Researcher: The target is a DUF1433 domain-containing protein, with this sequence: MKESEKQALFQEAEAKAVKYFKDKYEMNVVITSKELLPEMALDSIAMEGHVVDQEDQEFTISYDYNDKKIKNFGMSPAIKAAIIEKGHDPFAK

The starting nanobody is: EVQLVESGGGLVQAGGSLRLSCVASGITDDLRYMAWYRQPPGNERDWVATIFGRITFYADSVKGRFTVSRDNAKNTLYLQMNSLEPEDTATYYCWDRKHEIWGQGTLVTVSS

Modelled complex:
């Protein structure tokens, strides 16, 4: 994969992640790292981030760029608690 | 520099379990992206499992039987292997994305 294609996918993945948290949980987030998973069958970009100004409210997620979907959620206790406090369910799809 | 040392391999009967360890030493910051690979005798090295931050990924052949985890205080990556089959016989390698390094491997032999 060319570097320019990789960077385009990273921008797409970040946009999808930010939109996902905004739409589903009404949260503004910052993405702090992005990695293209080297296992070609995965078709995934893995990302880490946190809620703006709340670094302990952190998460890890993946974006499947063939399916165009955010997947594979790992959330810290702090962000789970914050989601629940907003009246949302961090375990629901 | 960073070094990875795998351990925990050995001979086990089919249906048995083993837990592999990969201890990282040296300059070990940023070990959030690590993986296990395996090389069966006479074959190419195959991907087994990956951990990235708080999420994990598995090859279809090991899903439900193998679990990857990490103890950040010990800089150690684990692979818990349950319900082992003869086809799981391989040298298992730990890999770290940041430093692009491999361990030396640990041999797992599963007998029927």
């Amino acid at each position: 994969m060319k570097e320019s294609e990789k960077q385009a996918l990273f921008q797409e993945a970040e946009a999808k992640a930010v939109k996902y948290f905004k739409d589903k949980y009404e949260m503004n987030v910052v993405i702090t790292s992005k990695e293209l998973l080297p296992e070609m069958a995965l078709d995934s970009i893995a990302m880490e981030g946190h809620v703006v100004d709340q670094e302990d409210q952190e998460f890890t997620i993946s974006y499947d760029y063939n399916d165009k979907k955010i997947k594979n959620f790992g959330m810290s206790p702090a962000i789970k608690a914050a989601i629940i406090e907003k009246g949302h369910d961090p375990f629901a799809k | 520099e960073v070094q990875l040392v795998e351990s925990g391999g050995g001979l086990v009967q089919a249906g048995g379990s083993l837990r592999l360890s990969c201890v990282a030493s040296g300059i070990t910051d940023d070990l959030r992206y690590m993986a296990w690979y395996r090389q069966p005798p006479g074959n190419e090295r195959d991907w087994v499992a990956t951990i990235f931050g708080r999420i994990t990924f598995y090859a279809d052949s090991v899903k439900g039987r193998f679990t990857v985890s990490r103890d950040n205080a010990k800089n150690t990556l684990y692979l818990q292997m349950n319900s082992l089959e003869p086809e799981d016989t391989a040298t298992y390698y730990c890999w770290d994305r940041k430093h692009e390094i491999w361990g030396q491997g640990t041999l797992v032999t599963v007998s029927s």

Modeller: Every structure and outcome here comes from computation, not from measurement.

Researcher: Numbering each chain sequentially, what do the binder mutations R54K and F57L do in CDR2?

Modeller: They are predicted to weaken binding greatly. Binder Arg54 forms a salt bridge with target Glu58, while binder Phe57 rests against target Leu37, Leu42, Ser62 and Asn72. The variant cannot be placed reliably, so neither mutation can be singled out. The starting design remains the parent sequence.

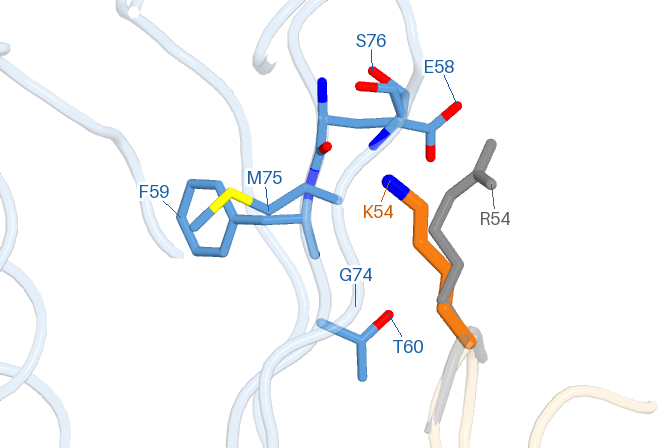
R54K is overlaid on the earlier pose near target Glu58 and Thr60, with the old side chain gray, the new one orange and target residues blue. Here and below, any dashes link polar atoms that lie close in one sampled model; the description keeps to bonds found in a majority of the models.

Researcher: What about T50V with I55M, in the same loop?

Modeller: That pair is predicted to destabilize the complex severely. Binder Thr50 has no lasting contact, but Ile55 fits against target Thr60, Ile61, Asn72 and Phe73. Flexible methionine might fill that space less well than branched isoleucine, though the pose is uncertain and valine could also be responsible.

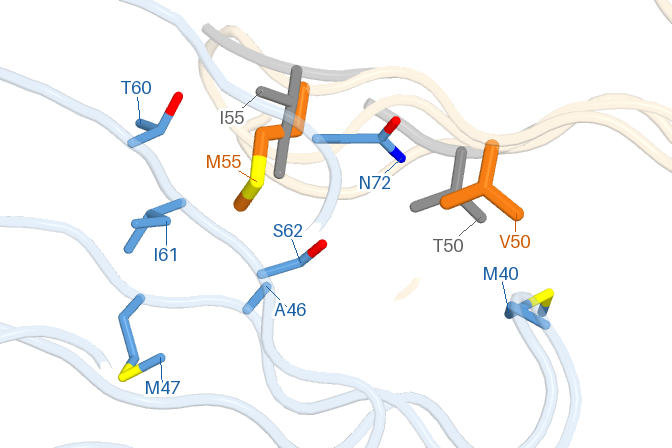
I55M and T50V are shown with target Met40, Thr60, Ile61 and Asn72.

Researcher: And T50D with F57L?

Modeller: This design is expected to reduce affinity sharply, and it yields no dependable pose. Aspartate adds negative charge near an acidic target surface, and leucine removes the ring that touches target Leu37 and Leu42. Either could be costly.

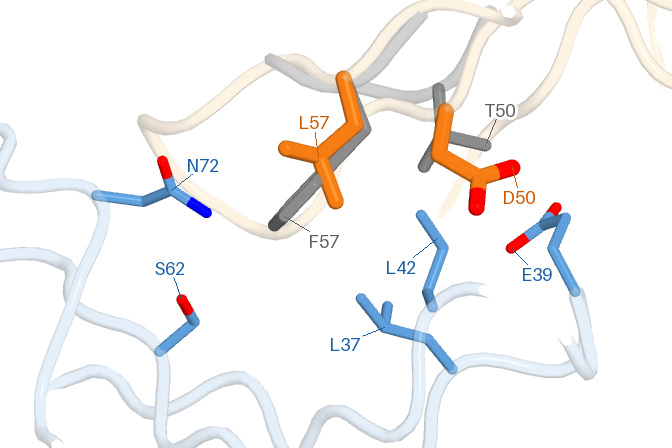
F57L and T50D are overlaid on the earlier pose beside target Leu37, Glu39 and Leu42.

Researcher: How does R32L, in CDR1, fare alone?

Modeller: It is predicted to diminish binding greatly. Binder Arg32 lies against target Glu48 and forms a salt bridge with it. The new contacts are uncertain, but leucine cannot pair with a carboxylate, which suggests that the charge matters.

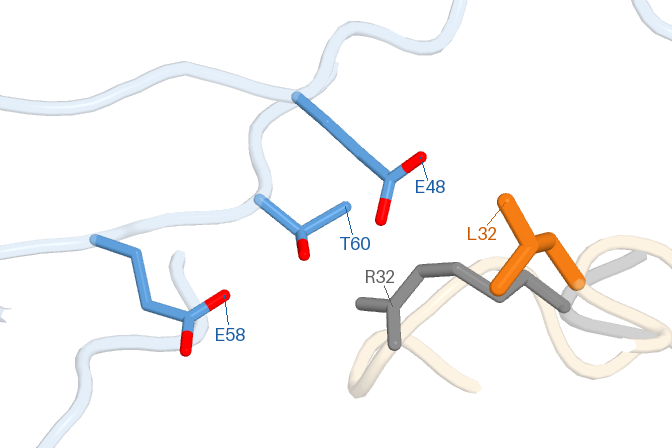
R32L is overlaid on the earlier pose near target Glu48, Glu58 and Thr60.

Researcher: What does F52Y do in CDR2?

Modeller: It is predicted to leave binding about the same. The ring keeps its contacts with target Glu35, Ala46, Met47, Glu48 and Thr60, and the new hydroxyl hydrogen-bonds to target Ser33. That bond may only repay the cost of taking the hydroxyl out of water. The parent sequence keeps Phe52.

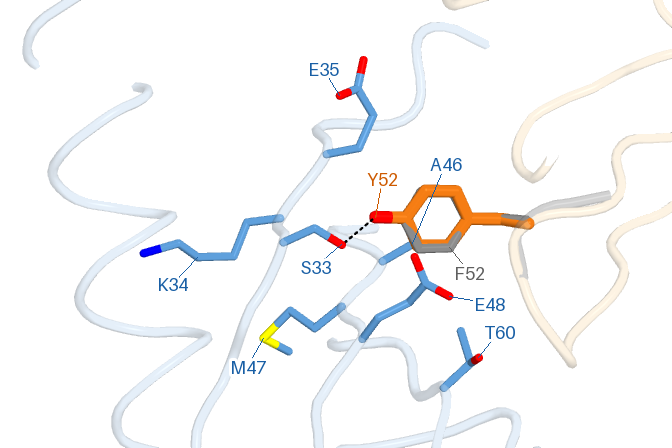
F52Y is shown with target Ser33, Glu35, Ala46 and Glu48.

Researcher: And F52S?

Modeller: Serine is predicted to destabilize the complex badly, leaving no trustworthy pose. It is probably too small to cover the target strands on which the ring rests.

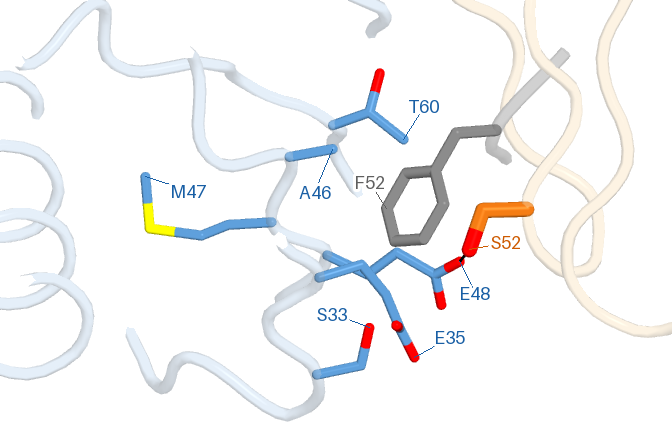
F52S is shown with target Glu35, Ala46, Met47 and Glu48.

Researcher: What happens with R32W and Y33F in CDR1?

Modeller: Together they are expected to reduce affinity substantially. Tryptophan removes the charge that pairs with target Glu48, and phenylalanine strips the hydroxyl from a ring touching target Glu35 and Leu37. The result is consistent with R32L, but the pose is unresolved and the effects cannot be separated.

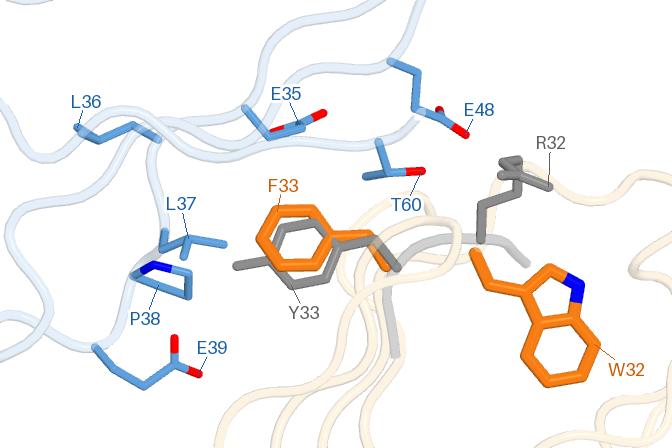
Y33F and R32W are overlaid on the earlier pose near target Glu35, Leu37 and Glu48.

Researcher: What about T50Y in CDR2?

Modeller: It is predicted to strengthen binding. Where threonine has no steady partner, tyrosine hydrogen-bonds to target Glu35 and lies against Leu37 and Met40, apparently suiting a patch that is part acidic and part hydrophobic. Nearby, binder Arg32 gains a salt bridge with target Glu58, and binder Tyr33 leaves target Glu35 and Leu37 to hydrogen-bond with Glu48. This design becomes the parent sequence.

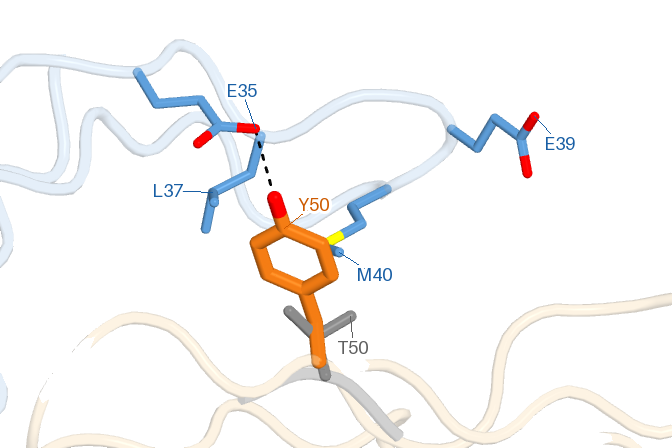
T50Y is shown with target Glu35, Leu37, Glu39 and Met40.

Researcher: How do R54L in CDR2 and R97K in CDR3 compare with that?

Modeller: They are predicted to boost binding. Binder Leu54 gives up the salt bridge with target Glu58 but still touches that residue, Gly74, Met75 and Ser76. It also keeps the backbone hydrogen bond to target Thr60 and adds contact with Phe59. Binder Lys97 preserves arginine's salt bridge with target Glu35. Nonpolar packing may explain the gain, but neither mutation appears alone. Both enter the parent sequence.

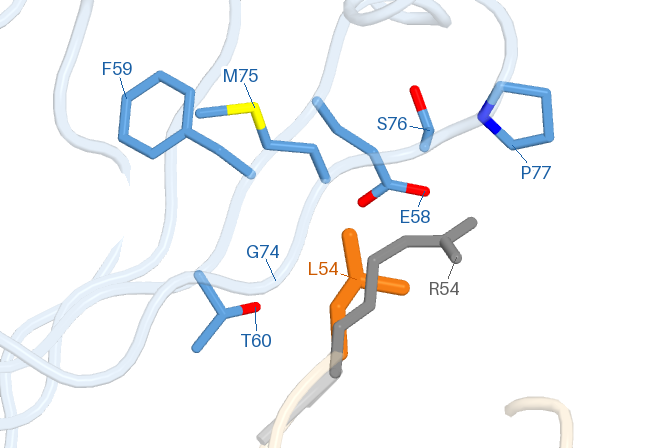
R54L is shown with target Glu58, Phe59, Thr60 and Met75.

Researcher: What does F52V do?

Modeller: Valine is predicted to weaken binding. Of the target residues under the phenylalanine ring, it reaches only Ala46. Binder Tyr50 also loses its hydrogen bond to target Glu35 and its contact with Met40. New contacts form elsewhere, but they seem not to make up for the missing ring.

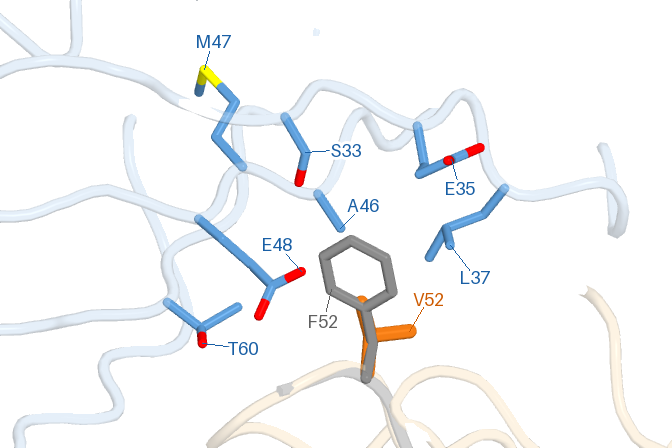
F52V is shown with target Glu35, Ala46, Met47 and Glu48.

Researcher: And F52Y with F57M?

Modeller: The combination is predicted to diminish binding. Binder Tyr52 bonds to target Ser33 but loses Met47. Binder Met57 retains target Leu37 and Leu42 while losing Ala46, Ser62 and Asn72. Methionine is the likelier cause, although the neutral result for F52Y alone comes from a different parent sequence.

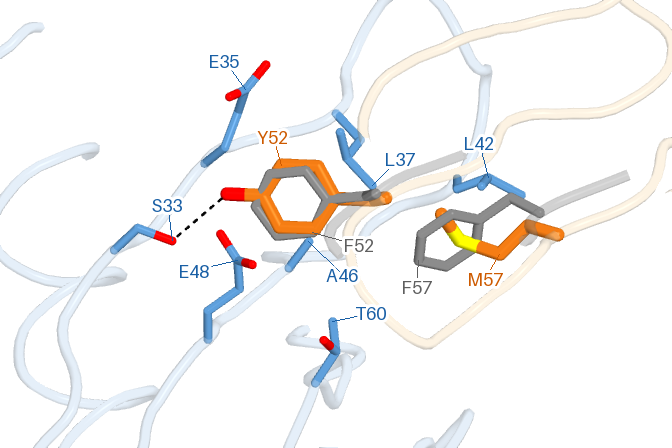
F52Y and F57M are shown with target Ser33, Leu37, Leu42 and Ala46.

Researcher: What about Y33F with F57Y?

Modeller: That design is expected to reduce affinity. Binder Phe33 cannot hydrogen-bond to target Glu48 and shifts toward Glu35, Leu37 and Pro38. Binder Tyr57 gains a hydrogen bond to target Ser62 but loses Ala46, and binder Tyr50 loses its bond to target Glu35 and its contact with Met40. Those losses may outweigh the new bonds, including one from Tyr50 to the backbone of target Glu39.

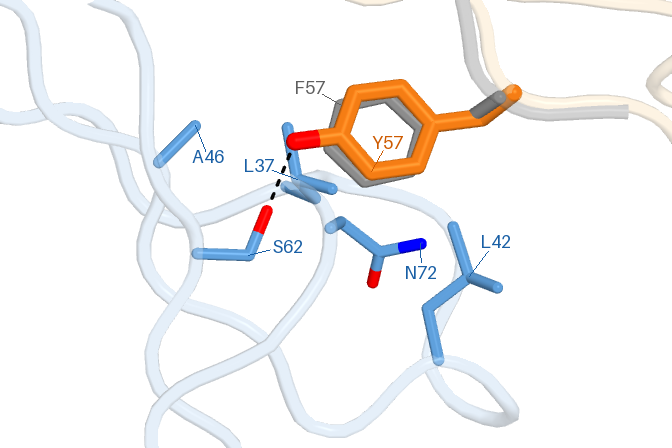
F57Y is shown with target Leu37, Leu42, Ser62 and Asn72.

Researcher: How does Y33R with F52Y fare?

Modeller: This pair is predicted to stabilize the complex. Binder Arg33 replaces tyrosine's hydrogen bond to target Glu48 with salt bridges to Glu35 and Glu48. Binder Tyr52 keeps the ring's packing, and both new side chains hydrogen-bond to target Ser33. A positive charge between glutamates is a plausible benefit, but without Y33R alone, the gain belongs to the pair. Both join the parent sequence.

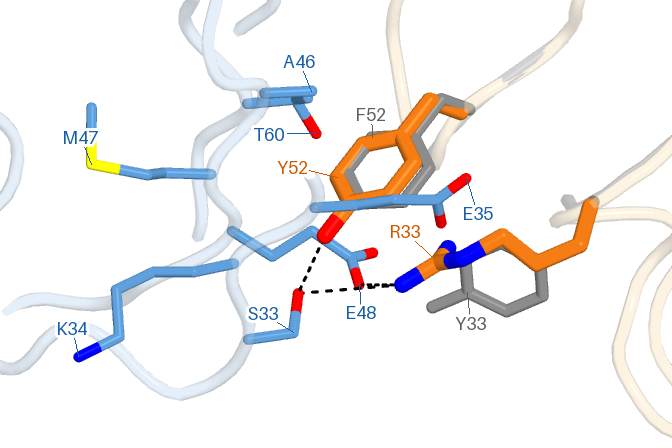
F52Y and Y33R are shown with target Ser33, Glu35 and Glu48.

Researcher: What if Y50T restores the original threonine?

Modeller: The reversion is predicted to weaken binding greatly. The hydrogen bond to target Glu35 and the packing against Glu35, Leu37 and Met40 disappear, and threonine makes no stable contact in their place. It seems too short to span the gap.

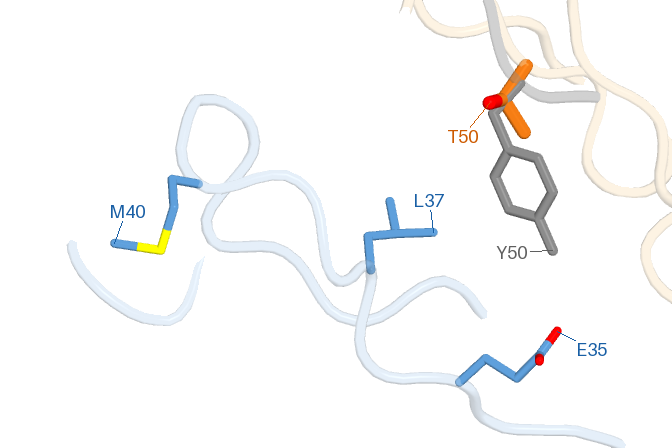
Y50T is shown with target Glu35, Leu37 and Met40.

Researcher: And Y52G with F57Y?

Modeller: They are predicted to destabilize the complex severely, and no reliable pose emerges. Glycine removes the ring that covers target Ala46 and its neighbours, echoing the serine and valine results. The extra hydroxyl at binder position 57 may contribute too.

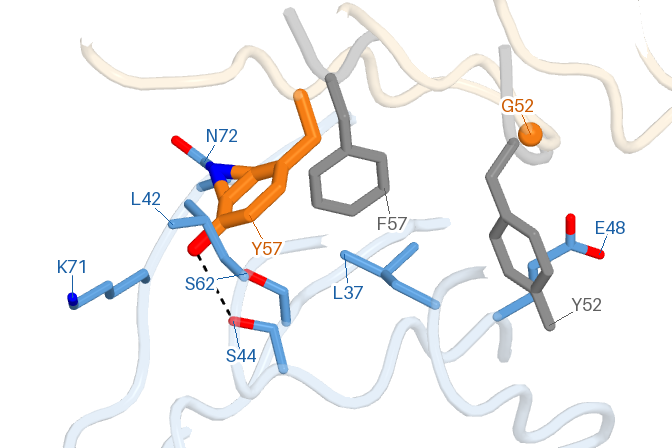
F57Y and Y52G are shown with target Leu37, Leu42, Glu48 and Ser62.

Researcher: What do Y52R and F57D do?

Modeller: They are expected to reduce affinity drastically. Both aromatic rings give way to charged groups, and aspartate seems a poor partner for target Leu37 and Leu42. With the binding geometry uncertain, that remains an inference.

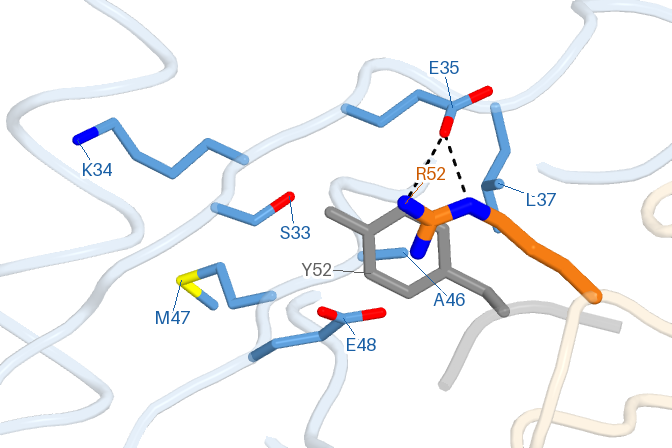
Y52R is shown with target Glu35, Ala46, Met47 and Glu48.

Researcher: What about Y50H with F57V?

Modeller: This design is predicted to diminish binding sharply. Binder His50 touches target Glu39 and Met40 but loses Glu35 and Leu37. Binder Val57 reaches only target Met40, abandoning the patch that phenylalanine covers. Binder Ile55 also loses contact with target Ile61, so the smaller side chains may unsettle the wider loop.

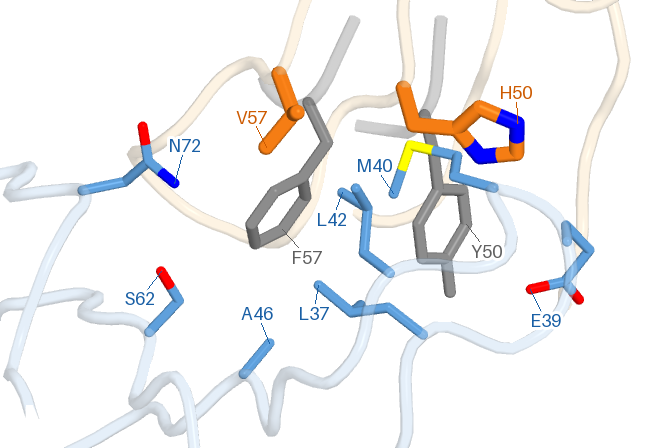
F57V and Y50H are shown with target Leu37, Glu39, Met40 and Leu42.

Researcher: Which design is best overall?

Modeller: The one carrying Y33R, T50Y, F52Y, R54L and R97K, which is expected to enhance affinity greatly over the start. Its interface is predicted with confidence, and its sequence is: EVQLVESGGGLVQAGGSLRLSCVASGITDDLRRMAWYRQPPGNERDWVAYIYGLITFYADSVKGRFTVSRDNAKNTLYLQMNSLEPEDTATYYCWDKKHEIWGQGTLVTVSS

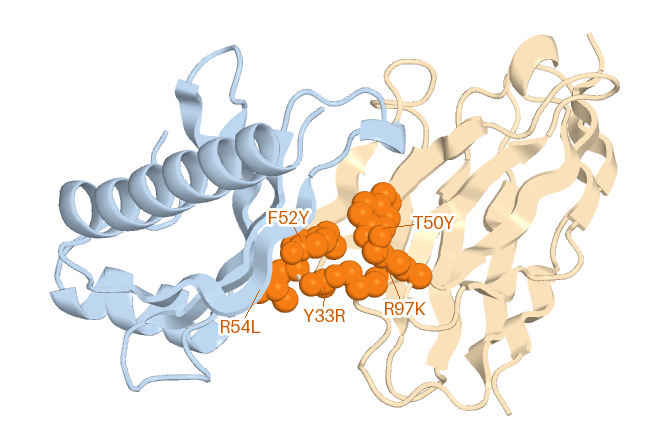
The whole final complex shows the target in pale blue and the binder in pale orange, with side chains that differ from the start as orange spheres.

Researcher: What does this target want from a binder?

Modeller: The predictions favor positive charges facing its glutamates: binder Arg32 toward target Glu48 and Glu58, binder Arg33 toward target Glu35 and Glu48, and binder Lys97 or Arg97 toward target Glu35.

In CDR2, they favor large rings and hydrophobic packing. Position 50 prefers tyrosine, which reaches target Glu35, Leu37 and Met40. Position 52 takes phenylalanine or tyrosine over the strands around target Ala46, and position 57 suits phenylalanine against target Leu37 and Leu42. Binder Leu54 and Ile55 cover the neighbouring surface around target Phe59 and Ile61.

The predictions argue against removing the charge at binder position 32 or shrinking the side chains at 50 and 52. Replacing Ile55 or Phe57, or adding aspartate to CDR2, also looks unfavorable, though that evidence comes only from paired mutations.